Target sequence, a bacterial nitroreductase: MPVNPSLIKVMSAMHLFWYRLTGGAIGGSFGGNPILLLTTTGRRTGRKRTTPLQYLADGENMVLAASNGGNPRHPAWWLNLEHNPEAEVQVRSEKKRVTAEKATGEERERLWGLMVEMYSGYAGYQETTKREIPVVILRPQG

Starting sequence, a 94-residue minibinder: MVKKLLKLIFKGWGAEDVIDDFVKDGLESLDDLLKILRKLVKIYVKFYLGNDERLEEIPFKIIKRTLEKFKENPGEKDVYKVFREAAKEVFKEQ

In silico complex, binder last:
């Protein structure tokens, strides 16, 4: 069944609200996997946009898959990062400024493998879409 | 008054642009507002917290405490501050 877009927006907004309100005590994980809040600059509007996203910890870096649930279009947060790679993340109560980088080559393959180990659904998403799902490295600044 | 409070909550959530899909005629009391917010919490828990009905209890307690605080101080306009105070109280009770 098609999902009501307004309901999806409210649910995403509530996730953001509860995460911010409680420092991630509510919403800081899903199915055992950690969630961060990513704040990007809208490529058309210049306004900040915040999205809760599952991530893989890789040393000091945080790694994201721009899977958009297997949707043929890239998610907005990735398009925003392509335009302006400077962003902020919040992990539980801690905020960090980060620079985004698209993983390529052997690094991408390593990280993708780790992400599939973390959440096997990513492999299914890649089978559903013809676009190669970007693997995005968020490197802390300073 | 109650509709304005719902709008402030949706604004705080960043969902003000879709509020009309959820505003109903007959929203006259804080109890009616609580029923709407309770339904939204149930959906949220299902989507984001693993479909465990026990997990809706804490967000619901925070919402209920927040609405009680607005009932006691109807002039208060800082919705996020009231939610934060309510959340601290609810977590201390755990």

The site is a largely helical stretch near the target's N-terminus. Target L7, V10, M11, M14, F17, W18 and L21 form a hydrophobic strip, edged by polar S6, K9 and H15 and followed by a loop carrying I26. Each variant is made from the baseline, meaning the best design so far, and is compared with it. All structures and outcomes here are computed rather than measured, so experiments could disagree.

True or false: the binder with P59M is predicted to bind less tightly than the starting design?

Result: False; predicted binding is far tighter. In binder helix 3, M59 meets target W18 and I26, as proline did. Its longer, flexible side chain may fit them better, and removing proline may steady the helix. Other contacts shift too, with binder F47 reaching target M1. P59M enters the baseline.

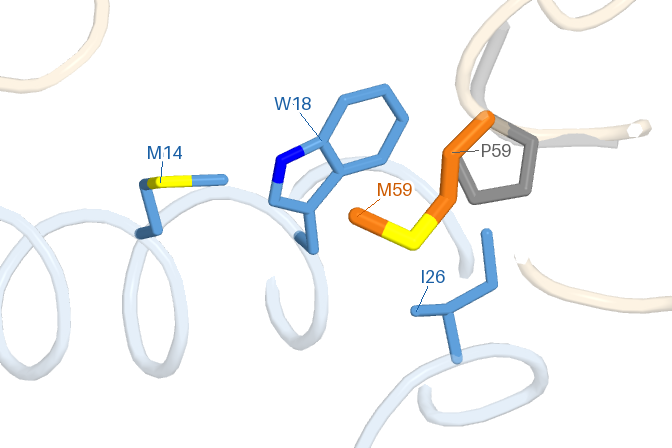
P59M beside target M14, W18 and I26, with the old side chain gray, the new one orange and target residues blue. Only one of the repeated predictions is pictured each time, with dashes for its possible hydrogen bonds; the text counts only contacts that most of the models share.

Which tag fits the variant with Y48H, L49P and K71A: better, worse or tie?

Result: Worse, in the prediction. Binder H48 trades tyrosine's packing against target M11 for a hydrogen bond to target H15. Binder P49 adds a backbone hydrogen bond with target G31, while position 71 has no stable contact either way. The new bonds may not repay the lost hydrophobic packing, though no substitution is tested alone.

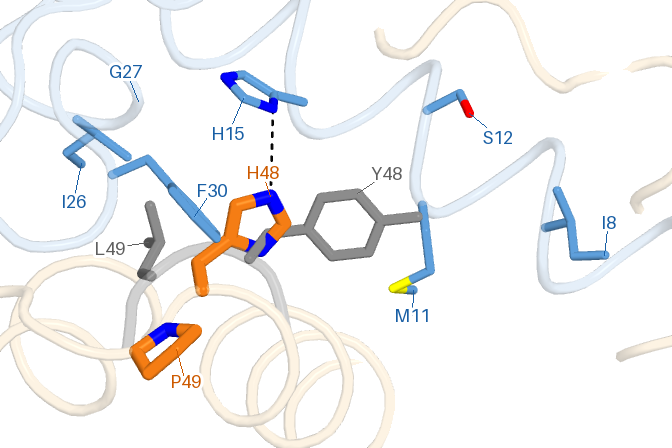
Y48H and L49P near target M11, H15, I26 and G27.

Do I43T, L55T and I63T together improve, impair or maintain binding?

Result: They are predicted to maintain it. Binder T43 keeps target M11 but lets go of L7, binder T55 settles against target I26, and binder T63 only grazes target W18. Gains and losses from the smaller, more polar threonines may cancel. The baseline stays.

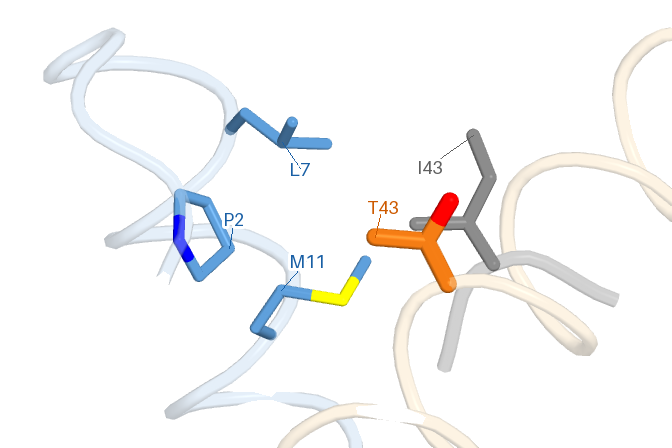
I43T beside target P2, L7 and M11.

Is the predicted effect of F47Y on affinity positive, negative or null?

Result: Null. Either ring in binder helix 2 rests against target M1 and P2, so the added hydroxyl seems tolerated without being useful. F47 stays.

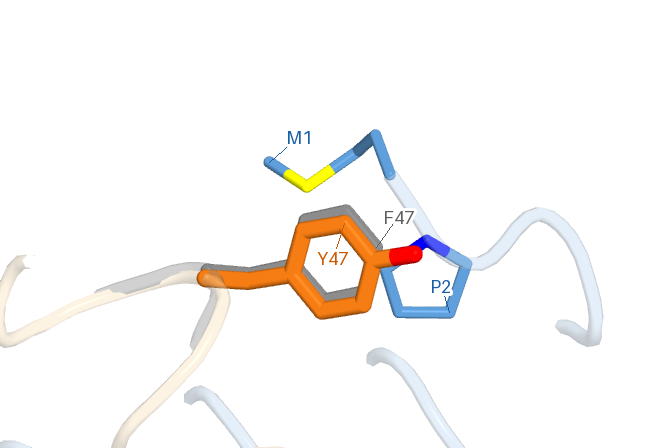
F47Y beside target M1 and P2.

Suppose F47M is introduced: what happens to binding?

Result: Predicted binding decreases. Methionine leaves target M1 and P2 for M11. Since tyrosine is tolerated, the target's N-terminus appears to prefer a flat aromatic ring, a common partner for proline.

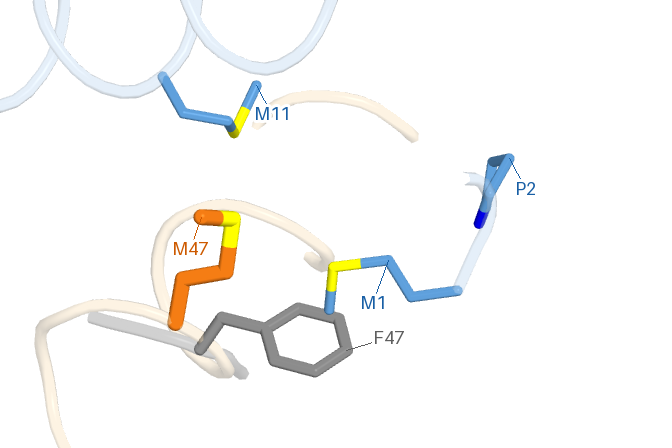
F47M with target M1, P2 and M11.

How would binding shift with A15S, L49F and F83W?

Result: It is predicted to weaken greatly. Binder S15 loses alanine's contact with target V10, and nearby binder W13, D17 and V18 lose their holds on target V10, K9 and S6, respectively. Binder F49 only brushes the target loop, while W83 keeps target F17 and L21. Loosening around binder position 15 is a plausible cause, but the substitutions cannot be separated.

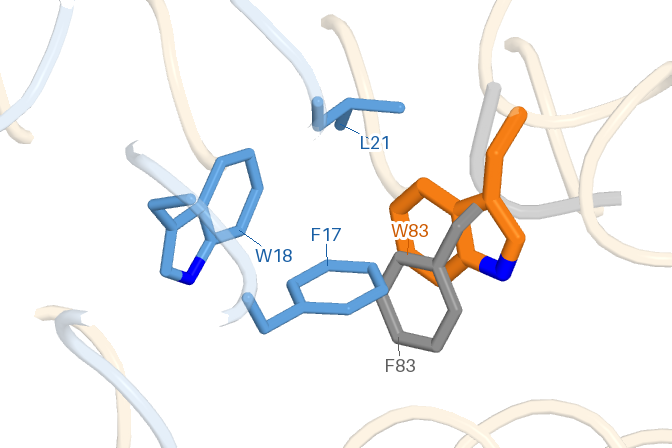
F83W beside target F17, W18 and L21.

True or false: the variant with A15E, Y80F and F83Y is predicted to bind less tightly than the baseline?

Result: True. Binder position 15 moves from target V10 to K9 and A13. Binder F80 gains target F17 but lacks the hydroxyl that bonded to the target R20 backbone, and binder Y83 keeps phenylalanine's partners. The cost may lie elsewhere: binder D17 loses its salt bridge to target K9, and binder F47 leaves target M1 and P2.

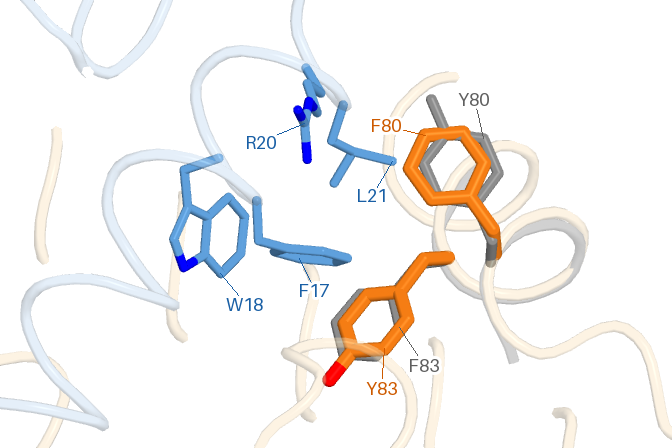
Y80F and F83Y with target F17, W18, R20 and L21.

Better, worse or tie: where does the variant with I43T, Y44F and K61E belong?

Result: Better, as modelled. Binder F44 keeps target M11, M14 and H15, and shedding a hydroxyl may suit this mostly nonpolar patch. Binder T43 again keeps only target M11, binder E61 has no stable target contact, and binder Y48 regains target H15. No single substitution can take the credit, and all three join the baseline.

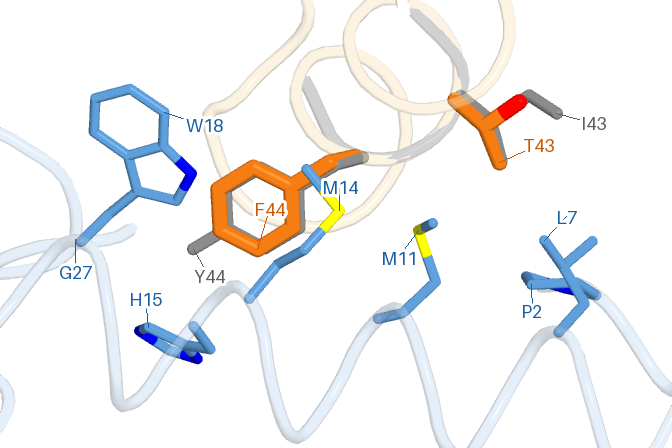
Y44F and I43T near target L7, M11, M14 and H15.

What is your estimate for G50D, Y80F and R84K: improved, impaired or maintained binding?

Result: Improved, by prediction. Binder D50 lies against target F30, which glycine hardly reached, and hydrogen bonds to the target G31 backbone. In binder helix 4, F80 gives up its hydrogen bond but covers target F17, R20 and L21, while K84 packs against target L21 and bonds to its backbone. Y80F also appeared in a weaker variant, so its companions may matter. All three are carried forward.

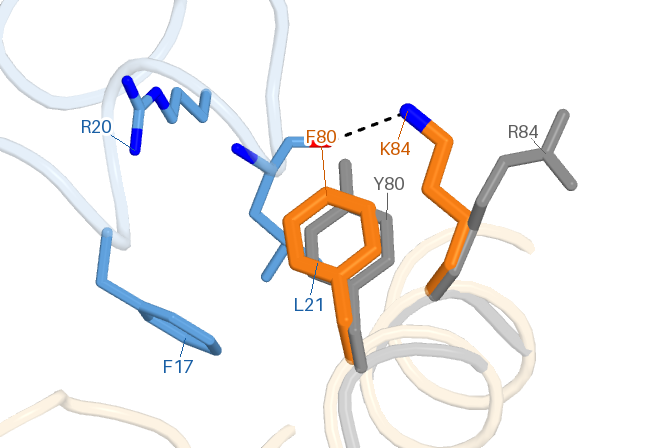
Y80F and R84K beside target F17, R20 and L21.

Do L40I, L49R and F83W have a positive, negative or null effect on affinity?

Result: The computed effect is negative. Binder position 40 exchanges target V10 and M11 for M14, and charged R49 loses leucine's packing against target I26. Binder W83 reaches no new partner, and binder F47 slips off the target's N-terminus. Lost hydrophobic contacts may outweigh those gained elsewhere.

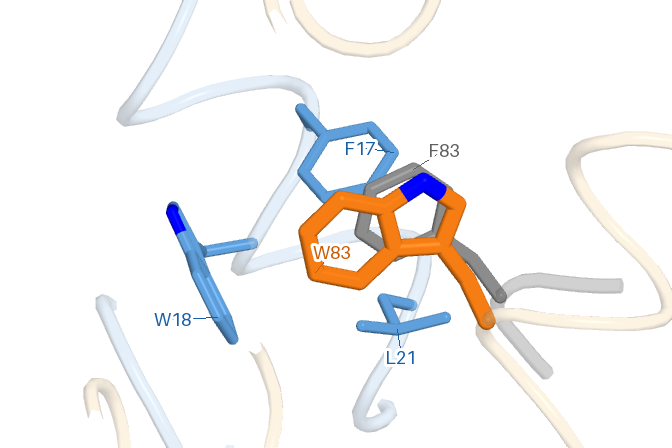
F83W with target F17, W18 and L21.

If F44M is introduced, what happens to binding?

Result: Predicted binding stays put. Binder M44 keeps target M14 and H15 and swaps M11 for W18. This position seems to accept either a ring or a flexible hydrophobic chain. The baseline keeps F44.

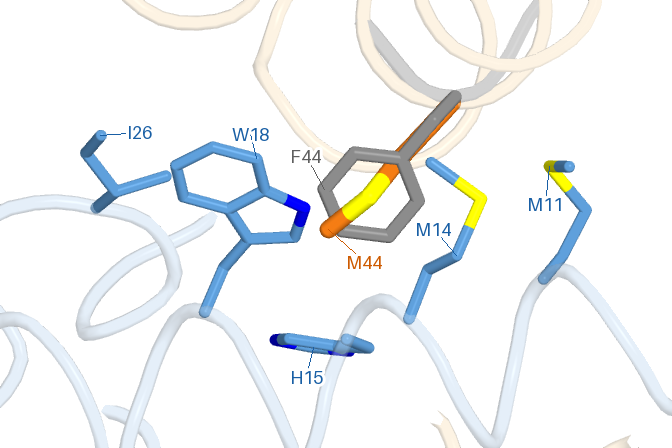
F44M among target M11, M14, H15 and W18.

How would binding shift if the binder took on V18T?

Result: It is expected to stay about the same. Threonine, similar to valine in size, keeps target S6 and also touches K9 and V10. Extra contacts need not bring a benefit, and V18 stays.

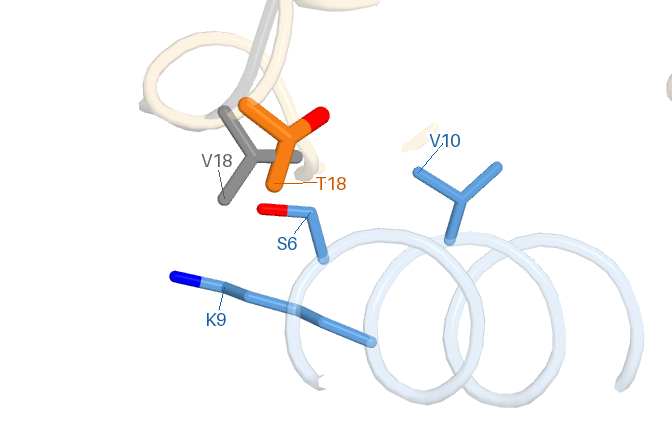
V18T beside target S6, K9 and V10.

True or false: L40I, M59F and K84M together loosen predicted binding?

Result: True, and by a wide margin. In the baseline, binder L40 meets target V10 and M11, binder M59 meets target W18 and I26, and binder K84 holds target L21. The variant cannot be placed reliably on the target, so there are no new contacts to explain the drop.

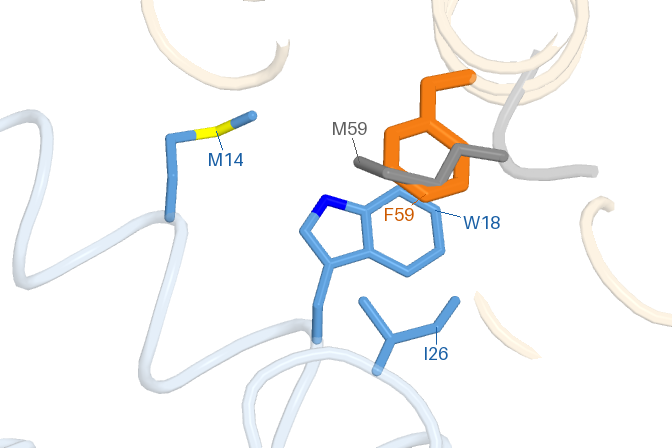
M59F with target M14, W18 and I26.

How would you tag the L49Y variant: better, worse or tie?

Result: Worse, as computed. This binder loop residue leaves target I26 to touch G27 and hydrogen bond to its backbone. Neighbors rearrange, with binder F47 losing target M1 and P2 and binder Y48 losing target M11. Leucine's compact hydrophobic fit appears more valuable than the new bond.

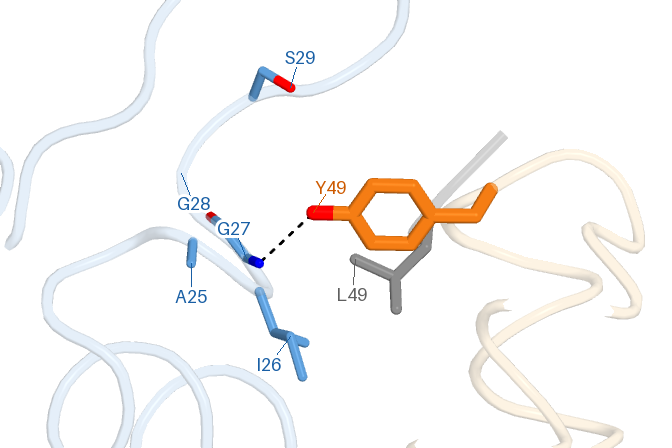
L49Y along the target loop from A25 to S29.

Would F22Y, F47E and I62M improve, impair or maintain binding?

Result: They are predicted to impair it severely. The binder sits differently, with Y22 no longer holding target S6, L7 and V10, and E47 away from target M1 and P2. Binder position 62 moves from target W18 to V10 and M14. Adding polarity at two hydrophobic contacts may be responsible, though neither substitution is isolated.

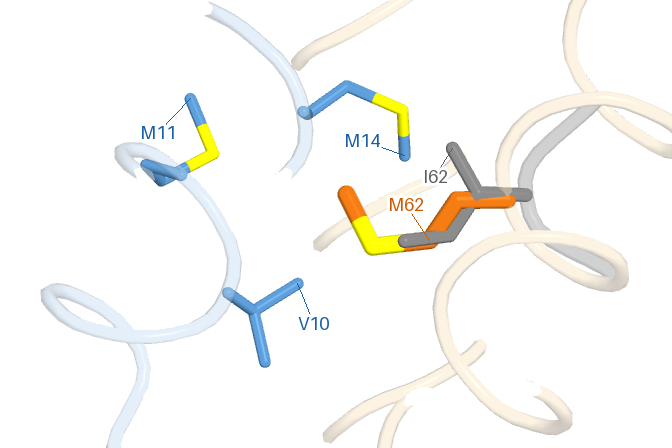
I62M near target V10, M11 and M14, with the old binder laid onto the new pose.

On the present baseline, is the effect of F47M on affinity positive, negative or null?

Result: The prediction is negative. Methionine again abandons target M1 and P2 for M11. The same behavior in a different background strengthens the case for a ring here.

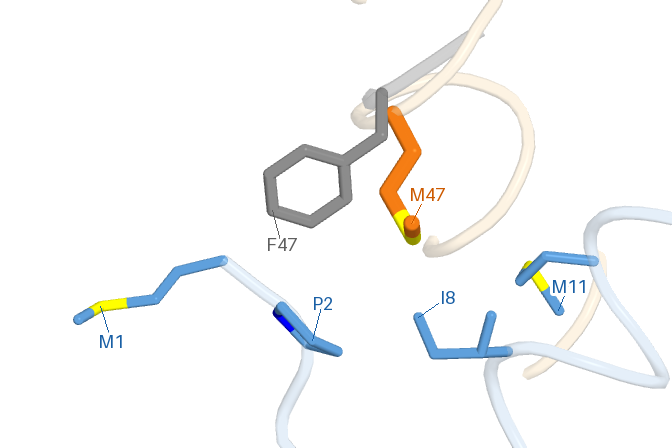
F47M near target M1, P2, I8 and M11.

Suppose the binder carries K84W: what happens to binding?

Result: Predicted binding falls sharply. Lysine's packing and backbone hydrogen bond at target L21 disappear, and the binder adopts another placement, with W84 against target L7 and M11. The bulky ring may not fit the original arrangement.

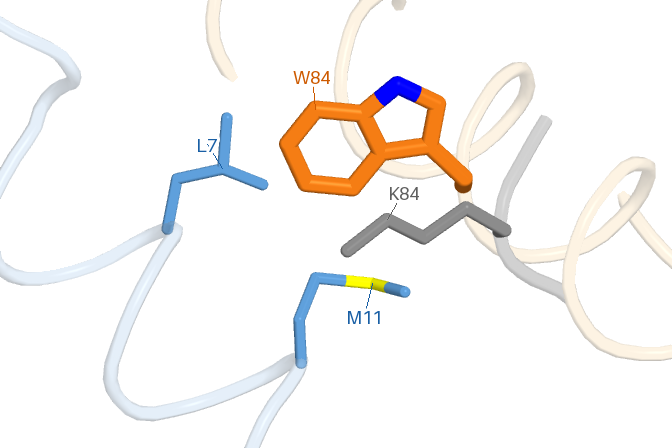
K84W near target L7 and M11, with the old binder laid onto the new pose.

How would G14V shift binding?

Result: Modelled binding becomes much weaker. Binder G14 only skims target A13, and valine makes no lasting contact. Yet binder W13 loses target V10 and M14, and binder A15 loses target V10. Glycine probably allows a loop shape that branched valine cannot, positioning both neighbors.

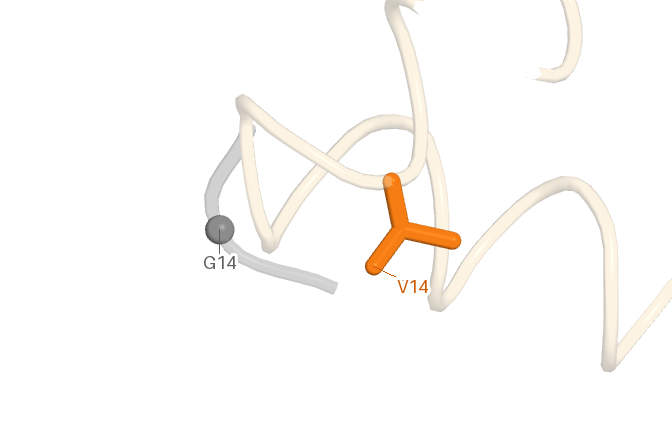
G14V, with the old binder laid onto the new pose and no target residue near enough to draw.

True or false: the variant with L40W, F47Y and A87V is predicted to bind less tightly than the baseline?

Result: True. Binder W40 loses leucine's packing against target V10 and M11, while Y47 keeps target M1 and P2 and V87 adds target T22. Binder A15 also leaves target V10, and binder D50 loses its bond to target G31. F47Y alone was neutral earlier, which points tentatively to the added bulk at 40 or 87.

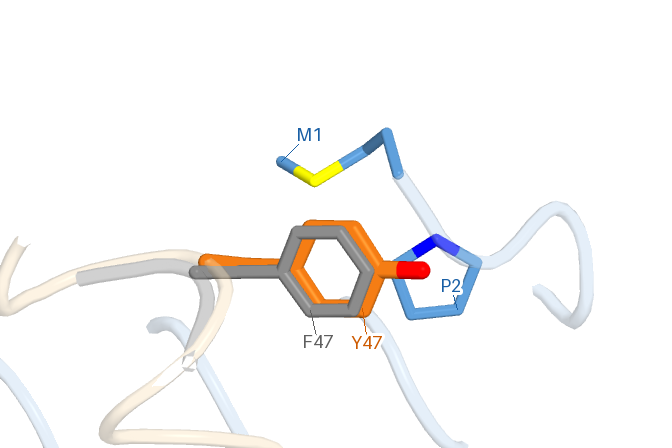
F47Y next to target M1 and P2.

The best design overall carries I43T, Y44F, G50D, P59M, K61E, Y80F and R84K. It is predicted to bind far better than the start, with a confidently modelled interface.

Final sequence: MVKKLLKLIFKGWGAEDVIDDFVKDGLESLDDLLKILRKLVKTFVKFYLDNDERLEEIMFEIIKRTLEKFKENPGEKDVFKVFKEAAKEVFKEQ

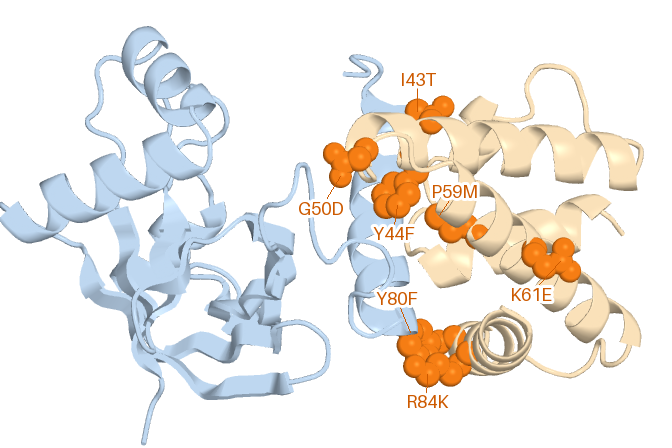
The final complex, with the target pale blue, the binder pale orange and side chains that differ from the start as orange spheres.

The predictions favor hydrophobic coverage along the target's helical strip. Binder W13, F22, L40, F44 and Y48 cover the stretch around target V10, M11 and M14. Binder M59, I62 and I63 surround target W18, and binder F80 and F83 cover target F17 and L21. Methionine at 59 is the clearest single gain. Individual substitutions also support an aromatic ring at binder position 47, leucine at 49 and glycine at 14, while 44 accepts phenylalanine or methionine and 18 accepts valine or threonine.

At the edges, the favored design uses polar contacts: binder D17 with target K9, binder D21 with target S6, and binder D50 and K84 with the target backbone at G31 and L21.

The predictions disfavor valine at binder position 14, tryptophan at 84, methionine at 47 and tyrosine at 49. Replacing binder A15 or L40, or enlarging F83, also accompanies poorer outcomes, though only in combinations. Overall, they favor adding polar contacts where the hydrophobic packing and the binder's loop shapes can be preserved.